# Editing a minibinder against a Ruminococcus anti-sigma factor antagonist

The target is an anti-sigma factor antagonist from an unclassified Ruminococcus, possibly a single domain of it.

Target sequence: MELNITSKDGKIIAEVQGRIDTTNSEGFQQAMLSETAKTDDLVLDCAKLIYISSAGLRALLSTHKVMAGKSGKFTLTNVSEDVMEIFDITGFSDILTII

Starting binder: SAKFYVVYQYVPGRAYFDDDPRLDPRLARRARRIAERVRRQYPGSRIIVVVRERRGDRRIIVRVKDPRGNVRLLTYNVNQ

This is the structural model for those sequences.
């Protein structure tokens, strides 16, 4: 799993690629939570994300809750069909903002 | 309310199994066996296997999407 962070005009874009699973989800969560402190507009670009586990979903939920609690935006973009199916069956597509 | 564990994903040519330590390993093994059986029953299909826990009720849910896009949900009650 690779995570590339860029910042432009107060927006932070986190590009994730590969798989988020039990072996890397804690590091992913900490990286995302660190970015929540720096912006009111956080984007997770999922174009190269091929799989997300239950631990990854918990990391997304934690990120969502922090941003919602400070009235910021947390948006997922370019979600693949396979990852979208995971969000659908778990109900996360009703919680997360996915464009 | 409900807790979900995504334990398995199959796309043609690749299988992914997640070993979440919060999930009972007996349930994880049973979910894996069900996933492998379903994969053989629905060749070419994409499969997601989730364990759902709600108020002590535990189920294995298998979503099968065939190459035409038709979706089936298979549910296995595991209250033992």
């Amino acid at each position: 799993m690779e995570l590339n962070i860029t910042s432009k005009d107060g927006k932070i874009i986190a590009e994730v690629q590969g798989r988020i699973d039990t072996t890397n989800s804690e590091g992913f969560q900490q990286a995302m939570l660190s970015e929540t402190a720096k912006t009111d507009d956080l984007v997770l670009d999922c174009a190269k994300l091929i799989y997300i586990s239950s631990a990854g979903l918990r990391a997304l939920l934690s990120t969502h809750k922090v941003m919602a609690g400070k009235s910021g935006k947390f948006t997922l973009t370019n979600v693949s069909e396979d990852v979208m199916e995971i969000f659908d069956i778990t109900g996360f597509s009703d919680i997360l903002t996915i464009i | 309310s409900a807790k979900f564990y995504v334990v398995y994903q199959y796309v043609p040519g690749r299988a992914y199994f997640d070993d979440d330590p919060r999930l009972d390993p007996r349930l994880a093994r049973r979910a894996r066996r069900i996933a492998e059986r379903v994969r053989r029953q629905y060749p070419g299909s994409r499969i997601i296997v989730v364990v759902r826990e709600r108020r002590g009720d535990r189920r294995i849910i298998v979503r099968v999407k065939d190459p035409r896009g038709n979706v089936r949900l298979l549910t296995y009650n595991v209250n033992q």

All structures and changes in binding described here are computed predictions, not measurements.

## 1. K65R

Following K65R, the binder is predicted to bind about as strongly as before. Its Lys65 forms salt bridges with the target's Glu81 and Glu85, and arginine keeps these while also reaching Asp82. Either cation seems to suit this acidic patch. The starting design remains the running best.

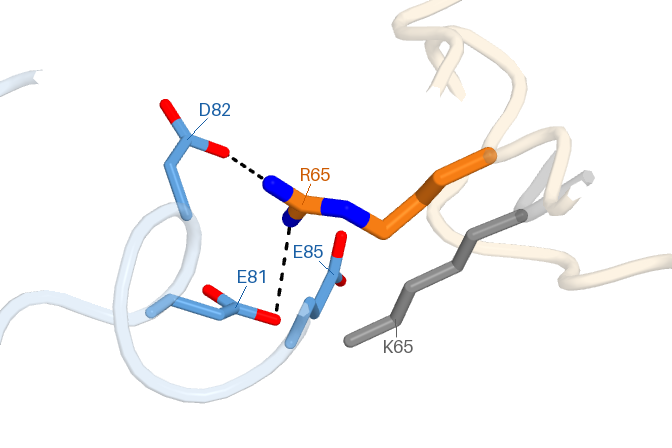
K65R beside the target's Glu81, Asp82 and Glu85, with the old side chain gray, the new one orange and target residues blue. Each close-up shows one of several predicted models, with close polar atoms joined by dashes; a bond that most other predictions lack is treated as absent in the text.

## 2. V6I

The prediction for V6I is a gain in binding. The binder's Val6 offers a backbone hydrogen bond to the target's Ser54. Isoleucine retains it and adds packing against Ser53, Leu57 and Ile86, so the extra carbon probably fills a partly hydrophobic space. The binder's Arg14 also picks up a salt bridge to the target's Asp82. This mutant becomes the running best.

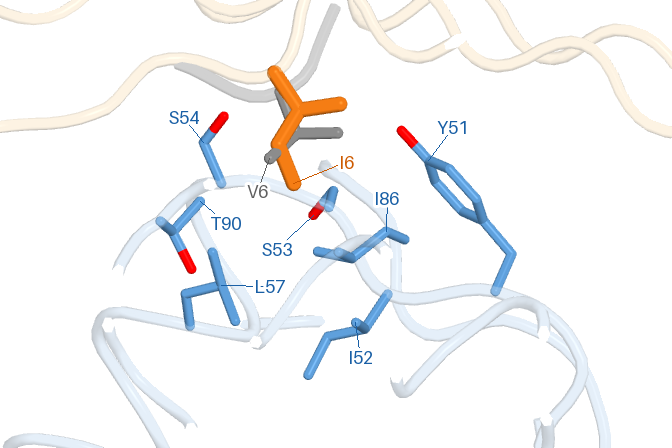
V6I with the target's Ser53, Ser54, Leu57 and Ile86.

## 3. Y16F and K65R

With Y16F and K65R, predicted binding is essentially unaltered. Without its hydroxyl, the binder's ring at 16 trades the target's Arg19 for Ile50 and stays against Tyr51. Binder Arg65 pairs only with target Glu85, which loses its bridge to binder Arg46. Contacts seem merely redistributed, and neither edit is kept.

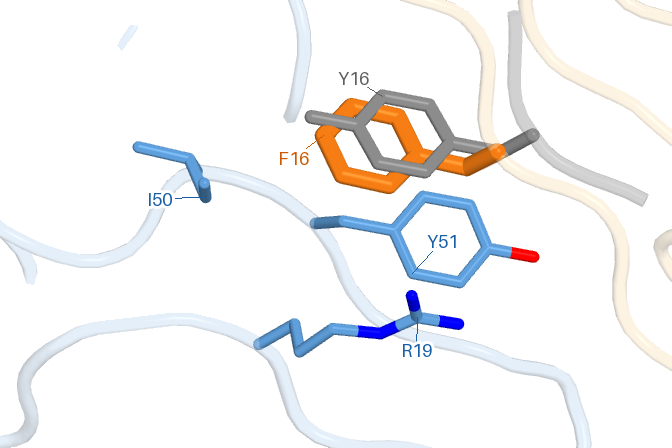
Y16F near the target's Arg19, Ile50 and Tyr51.

## 4. Y16W and R22I

The mutant carrying Y16W and R22I underperforms the running best in predicted binding. The binder's Trp16 touches the target's Arg19 but leaves Tyr51. Binder Ile22 removes a like-charge pairing with target Arg58, along with most of the packing there. The binder also loses its Gln9 contact with target Ile86 and salt bridges from its Arg14 and Arg46. Either edit could be responsible, and both are dropped.

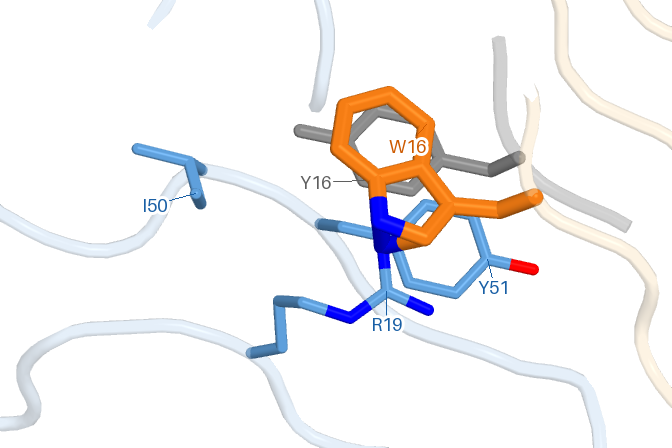
Y16W beside the target's Arg19, Ile50 and Tyr51.

## 5. D18T

For D18T, predicted affinity is severely compromised. The binder's loop residue Asp18 lies against the target's Ser53 and hydrogen-bonds to both the backbone and side chain of Ser54. With threonine, no reliable complex emerges. A short, neutral, branched side chain probably cannot replace the carboxylate as an acceptor here. Asp18 stays.

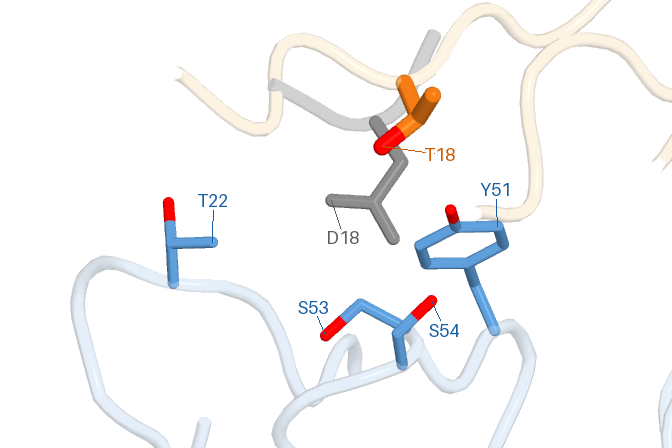
D18T with the target's Thr22, Tyr51, Ser53 and Ser54.

## 6. I6L and R14D

Together, I6L and R14D are predicted to reduce affinity. The binder's Leu6 keeps the backbone bond to target Ser54 and the contact with Ile86, but exchanges Ser53 and Leu57 for Tyr51. Binder Asp14 gives up the salt bridge to target Asp82. Altered shape and reversed charge may each contribute, and neither edit is retained.

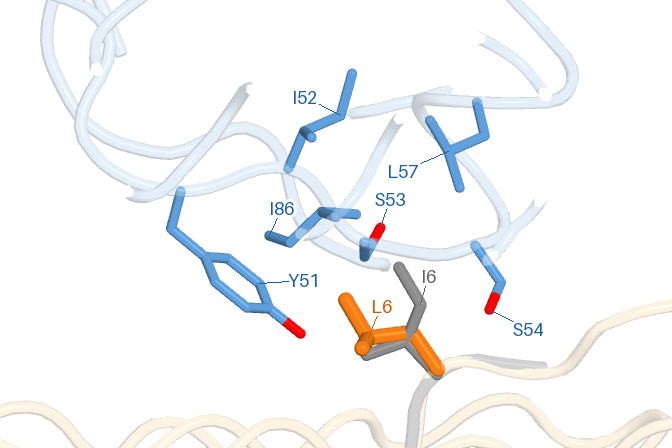
I6L among the target's Tyr51, Ser53, Leu57 and Ile86.

## 7. Y16F and F17Y

Following Y16F and F17Y, the binder is expected to bind more strongly. Its Phe16 again moves from the target's Arg19 to Ile50 while holding Tyr51. Binder residue 17 makes no lasting target contact before or after. Since Y16F brought no gain alongside K65R, Tyr17 may help indirectly, but the contacts do not show how. This mutant is the new running best.

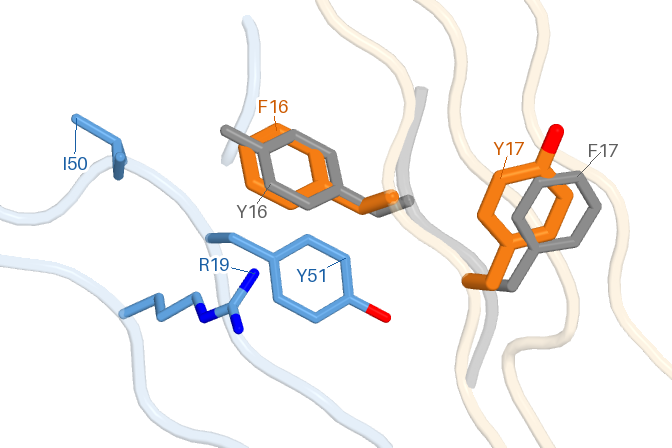
Y16F and F17Y, with the target's Arg19, Ile50 and Tyr51.

## 8. F4L, Y5F, R14F and K65R

The prediction for F4L, Y5F, R14F and K65R together is a large loss of binding. The binder's Leu4 still meets target Thr90, its Phe5 still grazes Ser54, and its Arg65 keeps the bridges to Glu81 and Glu85. Position 14, which now only brushes target Ile50, loses that contact as phenylalanine. The binder's Arg46 and Arg63 both loosen their hold on the acidic patch. These modest shifts do not readily explain so large a fall, and all four edits are discarded.

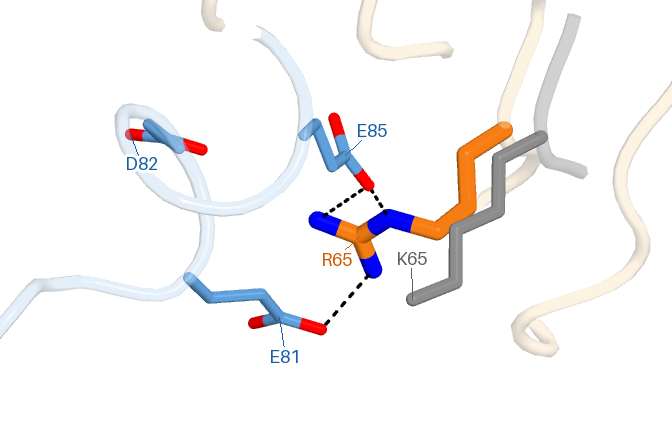
K65R facing the target's Glu81, Asp82 and Glu85.

## 9. Y5H

With Y5H, modelled binding is about the same. Both rings merely skim the target's Ser54, which suggests that this side chain contributes little directly. A new contact between binder Asp20 and that serine brings no evident benefit, and the running best stands.

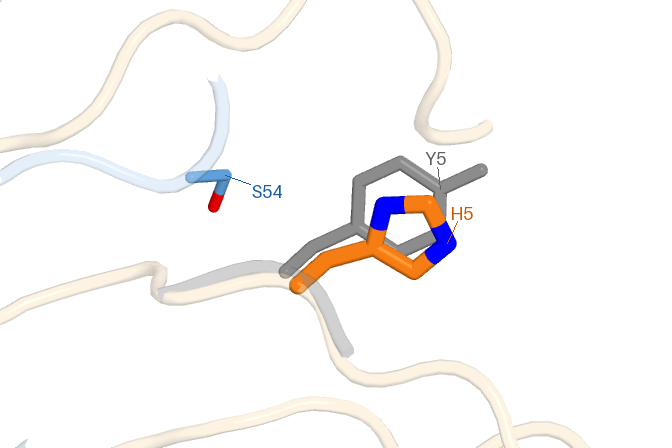
Y5H near the target's Ser54.

## 10. Q9R, F16W, R46L and K65E

The mutant carrying Q9R, F16W, R46L and K65E falls far below the running best in predicted binding, and cannot be placed confidently on the target. In the running best, Gln9 hydrogen-bonds to the backbone of target Asp82, while binder Arg46 and Lys65 pair with the acidic patch. Removing one cation and reversing the other plausibly spoils this charge match, though the bulkier residues at 9 and 16 may share the blame. None is kept.

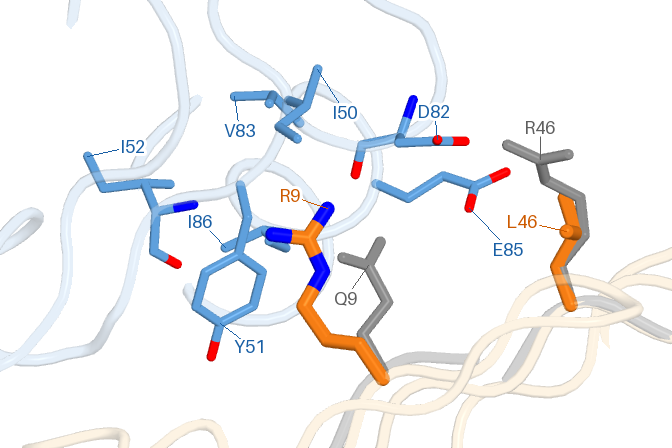
Q9R and R46L laid onto the earlier design's pose, with the target's Tyr51, Asp82, Glu85 and Ile86.

## 11. R22S and K65R

For R22S with K65R, predicted affinity is reduced. The binder's Ser22 escapes the like charge of target Arg58 but no longer touches it. Binder Arg65 keeps its salt bridges, whereas binder Arg46 loses those to target Glu81 and Glu85. Because K65R alone was neutral earlier, lost packing at 22 is a plausible cause. Both edits are set aside.

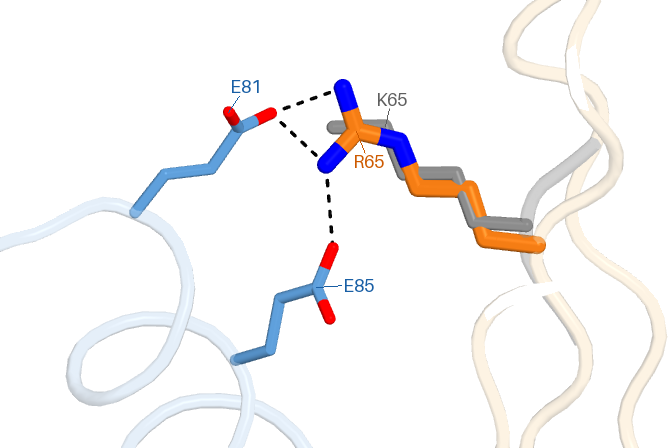
K65R with the target's Glu81 and Glu85.

## 12. D18W and K65Y

D18W with K65Y is predicted to be strongly affinity-reducing, leaving no trustworthy bound arrangement. Tryptophan replaces the binder's compact acceptor at target Ser54, and tyrosine removes a positive charge opposite Glu81 and Glu85. The result agrees with D18T, although K65Y may add to it. Neither edit goes forward.

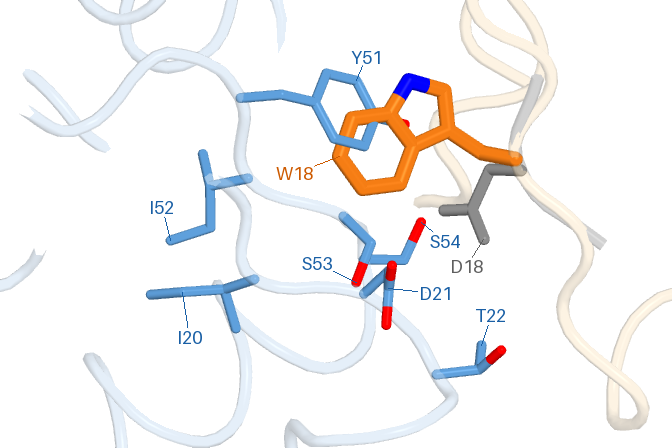
D18W laid onto the earlier design's pose, near the target's Thr22, Ser53 and Ser54.

## 13. F16V and R22M

Following F16V and R22M, the binder is predicted to bind about as well as the running best. Its Val16 keeps the target's Tyr51 but loses Ile50, and its Met22 only grazes Arg58. Packing at 22 is therefore not always needed. Binder Asp18 switches its hydrogen bonding from target Ser54 to Tyr51, so the aspartate may matter more than its exact partner. The running best is unchanged.

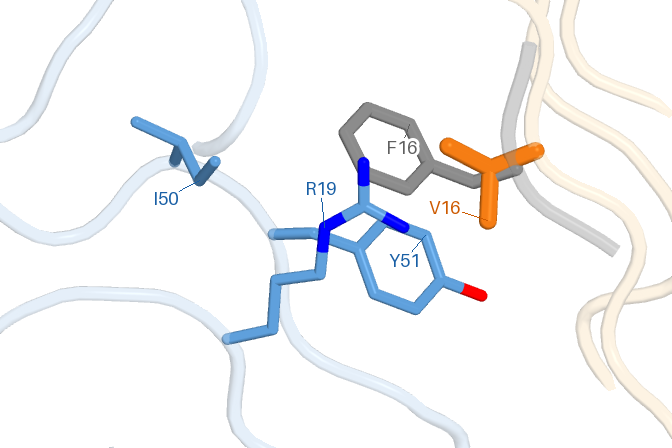
F16V beside the target's Arg19, Ile50 and Tyr51.

## 14. R46E and I61F

The prediction for R46E with I61F is a steep loss of binding, with no dependable placement on the target. The binder's Arg46 bridges target Glu81, Asp82 and Glu85, so a glutamate there would be expected to repel them. Binder Ile61 rests on target Ile89, where phenylalanine could crowd the interface. The effects cannot be separated, and both edits are dropped.

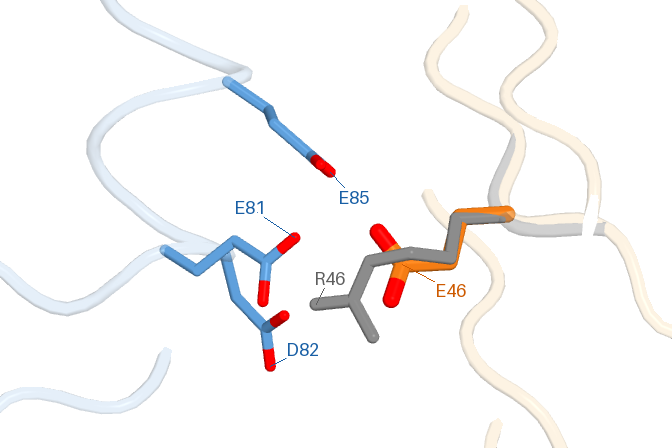
R46E laid onto the earlier design's pose, opposite the target's Glu81, Asp82 and Glu85.

## 15. F16N and V50L

With F16N and V50L, predicted binding is roughly unaltered. The binder's Asn16 gives up target Ile50, keeps Tyr51 and hydrogen-bonds to Arg19. Binder Leu50 covers target Ile89 as valine does. The new bond may offset contacts lost by the binder's Ile6 and Asp18, and position 16 apparently need not be aromatic. Neither edit is adopted.

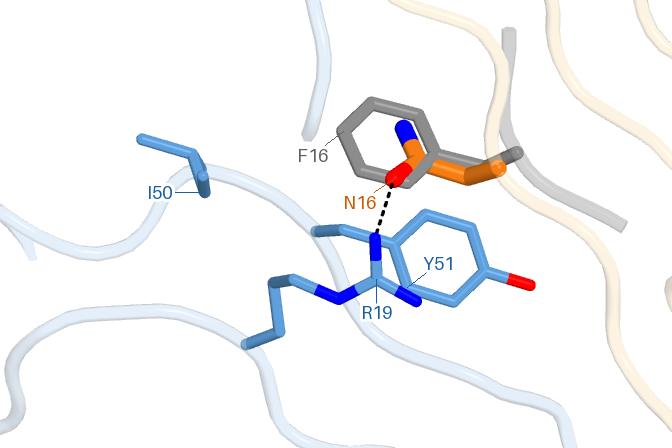
F16N with the target's Arg19, Ile50 and Tyr51.

## 16. I6Y, Q41R, G44N and K65R

The mutant carrying I6Y, Q41R, G44N and K65R outperforms the running best in predicted binding. The binder's Tyr6 gives up isoleucine's packing and only skims target Ser54. Its neighbour Val7, however, now forms a backbone hydrogen bond to target Tyr51 and lies against Ser53 and Ser54, suggesting that the strand settles differently. Binder residues 41 and 44 make no persistent target contact, and its Arg65 preserves the bridges to target Glu81 and Glu85. No single edit can be credited, and all four enter the running best.

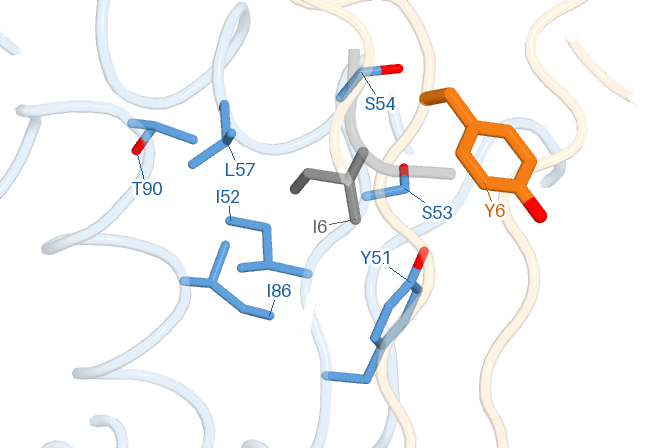
I6Y with the target's Tyr51, Ser53, Ser54, Leu57 and Ile86.

## 17. R14Y

For R14Y, predicted affinity is lower. The binder's Arg14 only brushes the target's Ile50, and tyrosine only brushes Arg19, so direct contacts explain little. Every mutant replacing Arg14 fares worse, perhaps because its charge complements an acidic target surface. Arg14 stays.

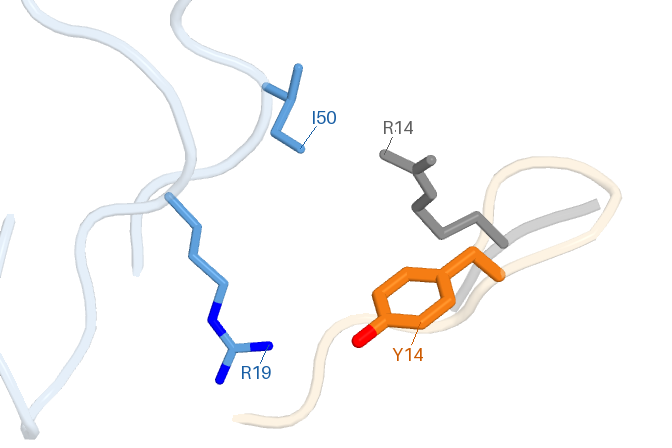
R14Y near the target's Arg19 and Ile50.

## The final design

The best design overall is mutant 16, which differs from the start by V6Y, Y16F, F17Y, Q41R, G44N and K65R. It is predicted to bind far better than the starting binder, through a confidently modelled interface.

Final binder: SAKFYYVYQYVPGRAFYDDDPRLDPRLARRARRIAERVRRRYPNSRIIVVVRERRGDRRIIVRVRDPRGNVRLLTYNVNQ

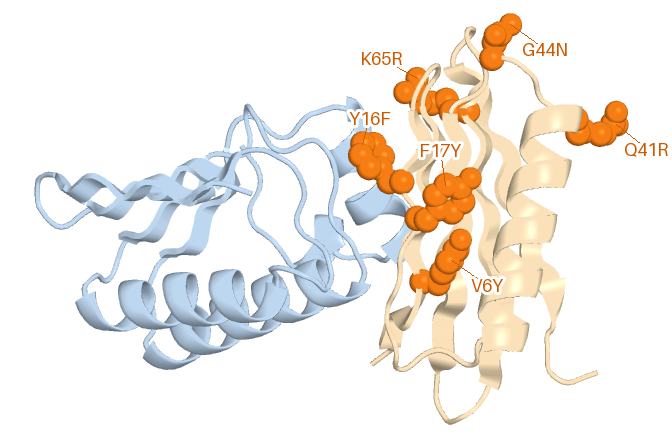
The whole final complex, with the target pale blue, the binder pale orange and side chains that differ from the start as orange spheres.

## What this target wants from a binder

The predictions favor an aspartate at binder position 18, beside the target's Ser53 and Ser54. In the same binder loop, Asp19 hydrogen-bonds to target Thr22 and Asp20 pairs with target Arg58. They also favor positive side chains at binder positions 46, 63 and 65, facing the target's Glu81, Asp82 and Glu85. Lysine and arginine both serve at 65.

The modelled interface rests on hydrophobic packing as well, with the binder's Val7, Ile48, Val50 and Ile61 covering target Ile86 and Ile89, and its Phe4 on Thr90. The binder's Val7 and Gln9 add hydrogen bonds to the target backbone. Binder position 6 does well with isoleucine, or with tyrosine in the final combination. Position 16 accepts phenylalanine, tyrosine, valine or asparagine, all of which keep contact with target Tyr51.

The predictions argue against replacing the binder's Asp18 or Arg14. On the weaker evidence of combined edits, they also disfavor tryptophan at 16, serine or isoleucine at 22, and neutral or acidic residues at 46 and 65.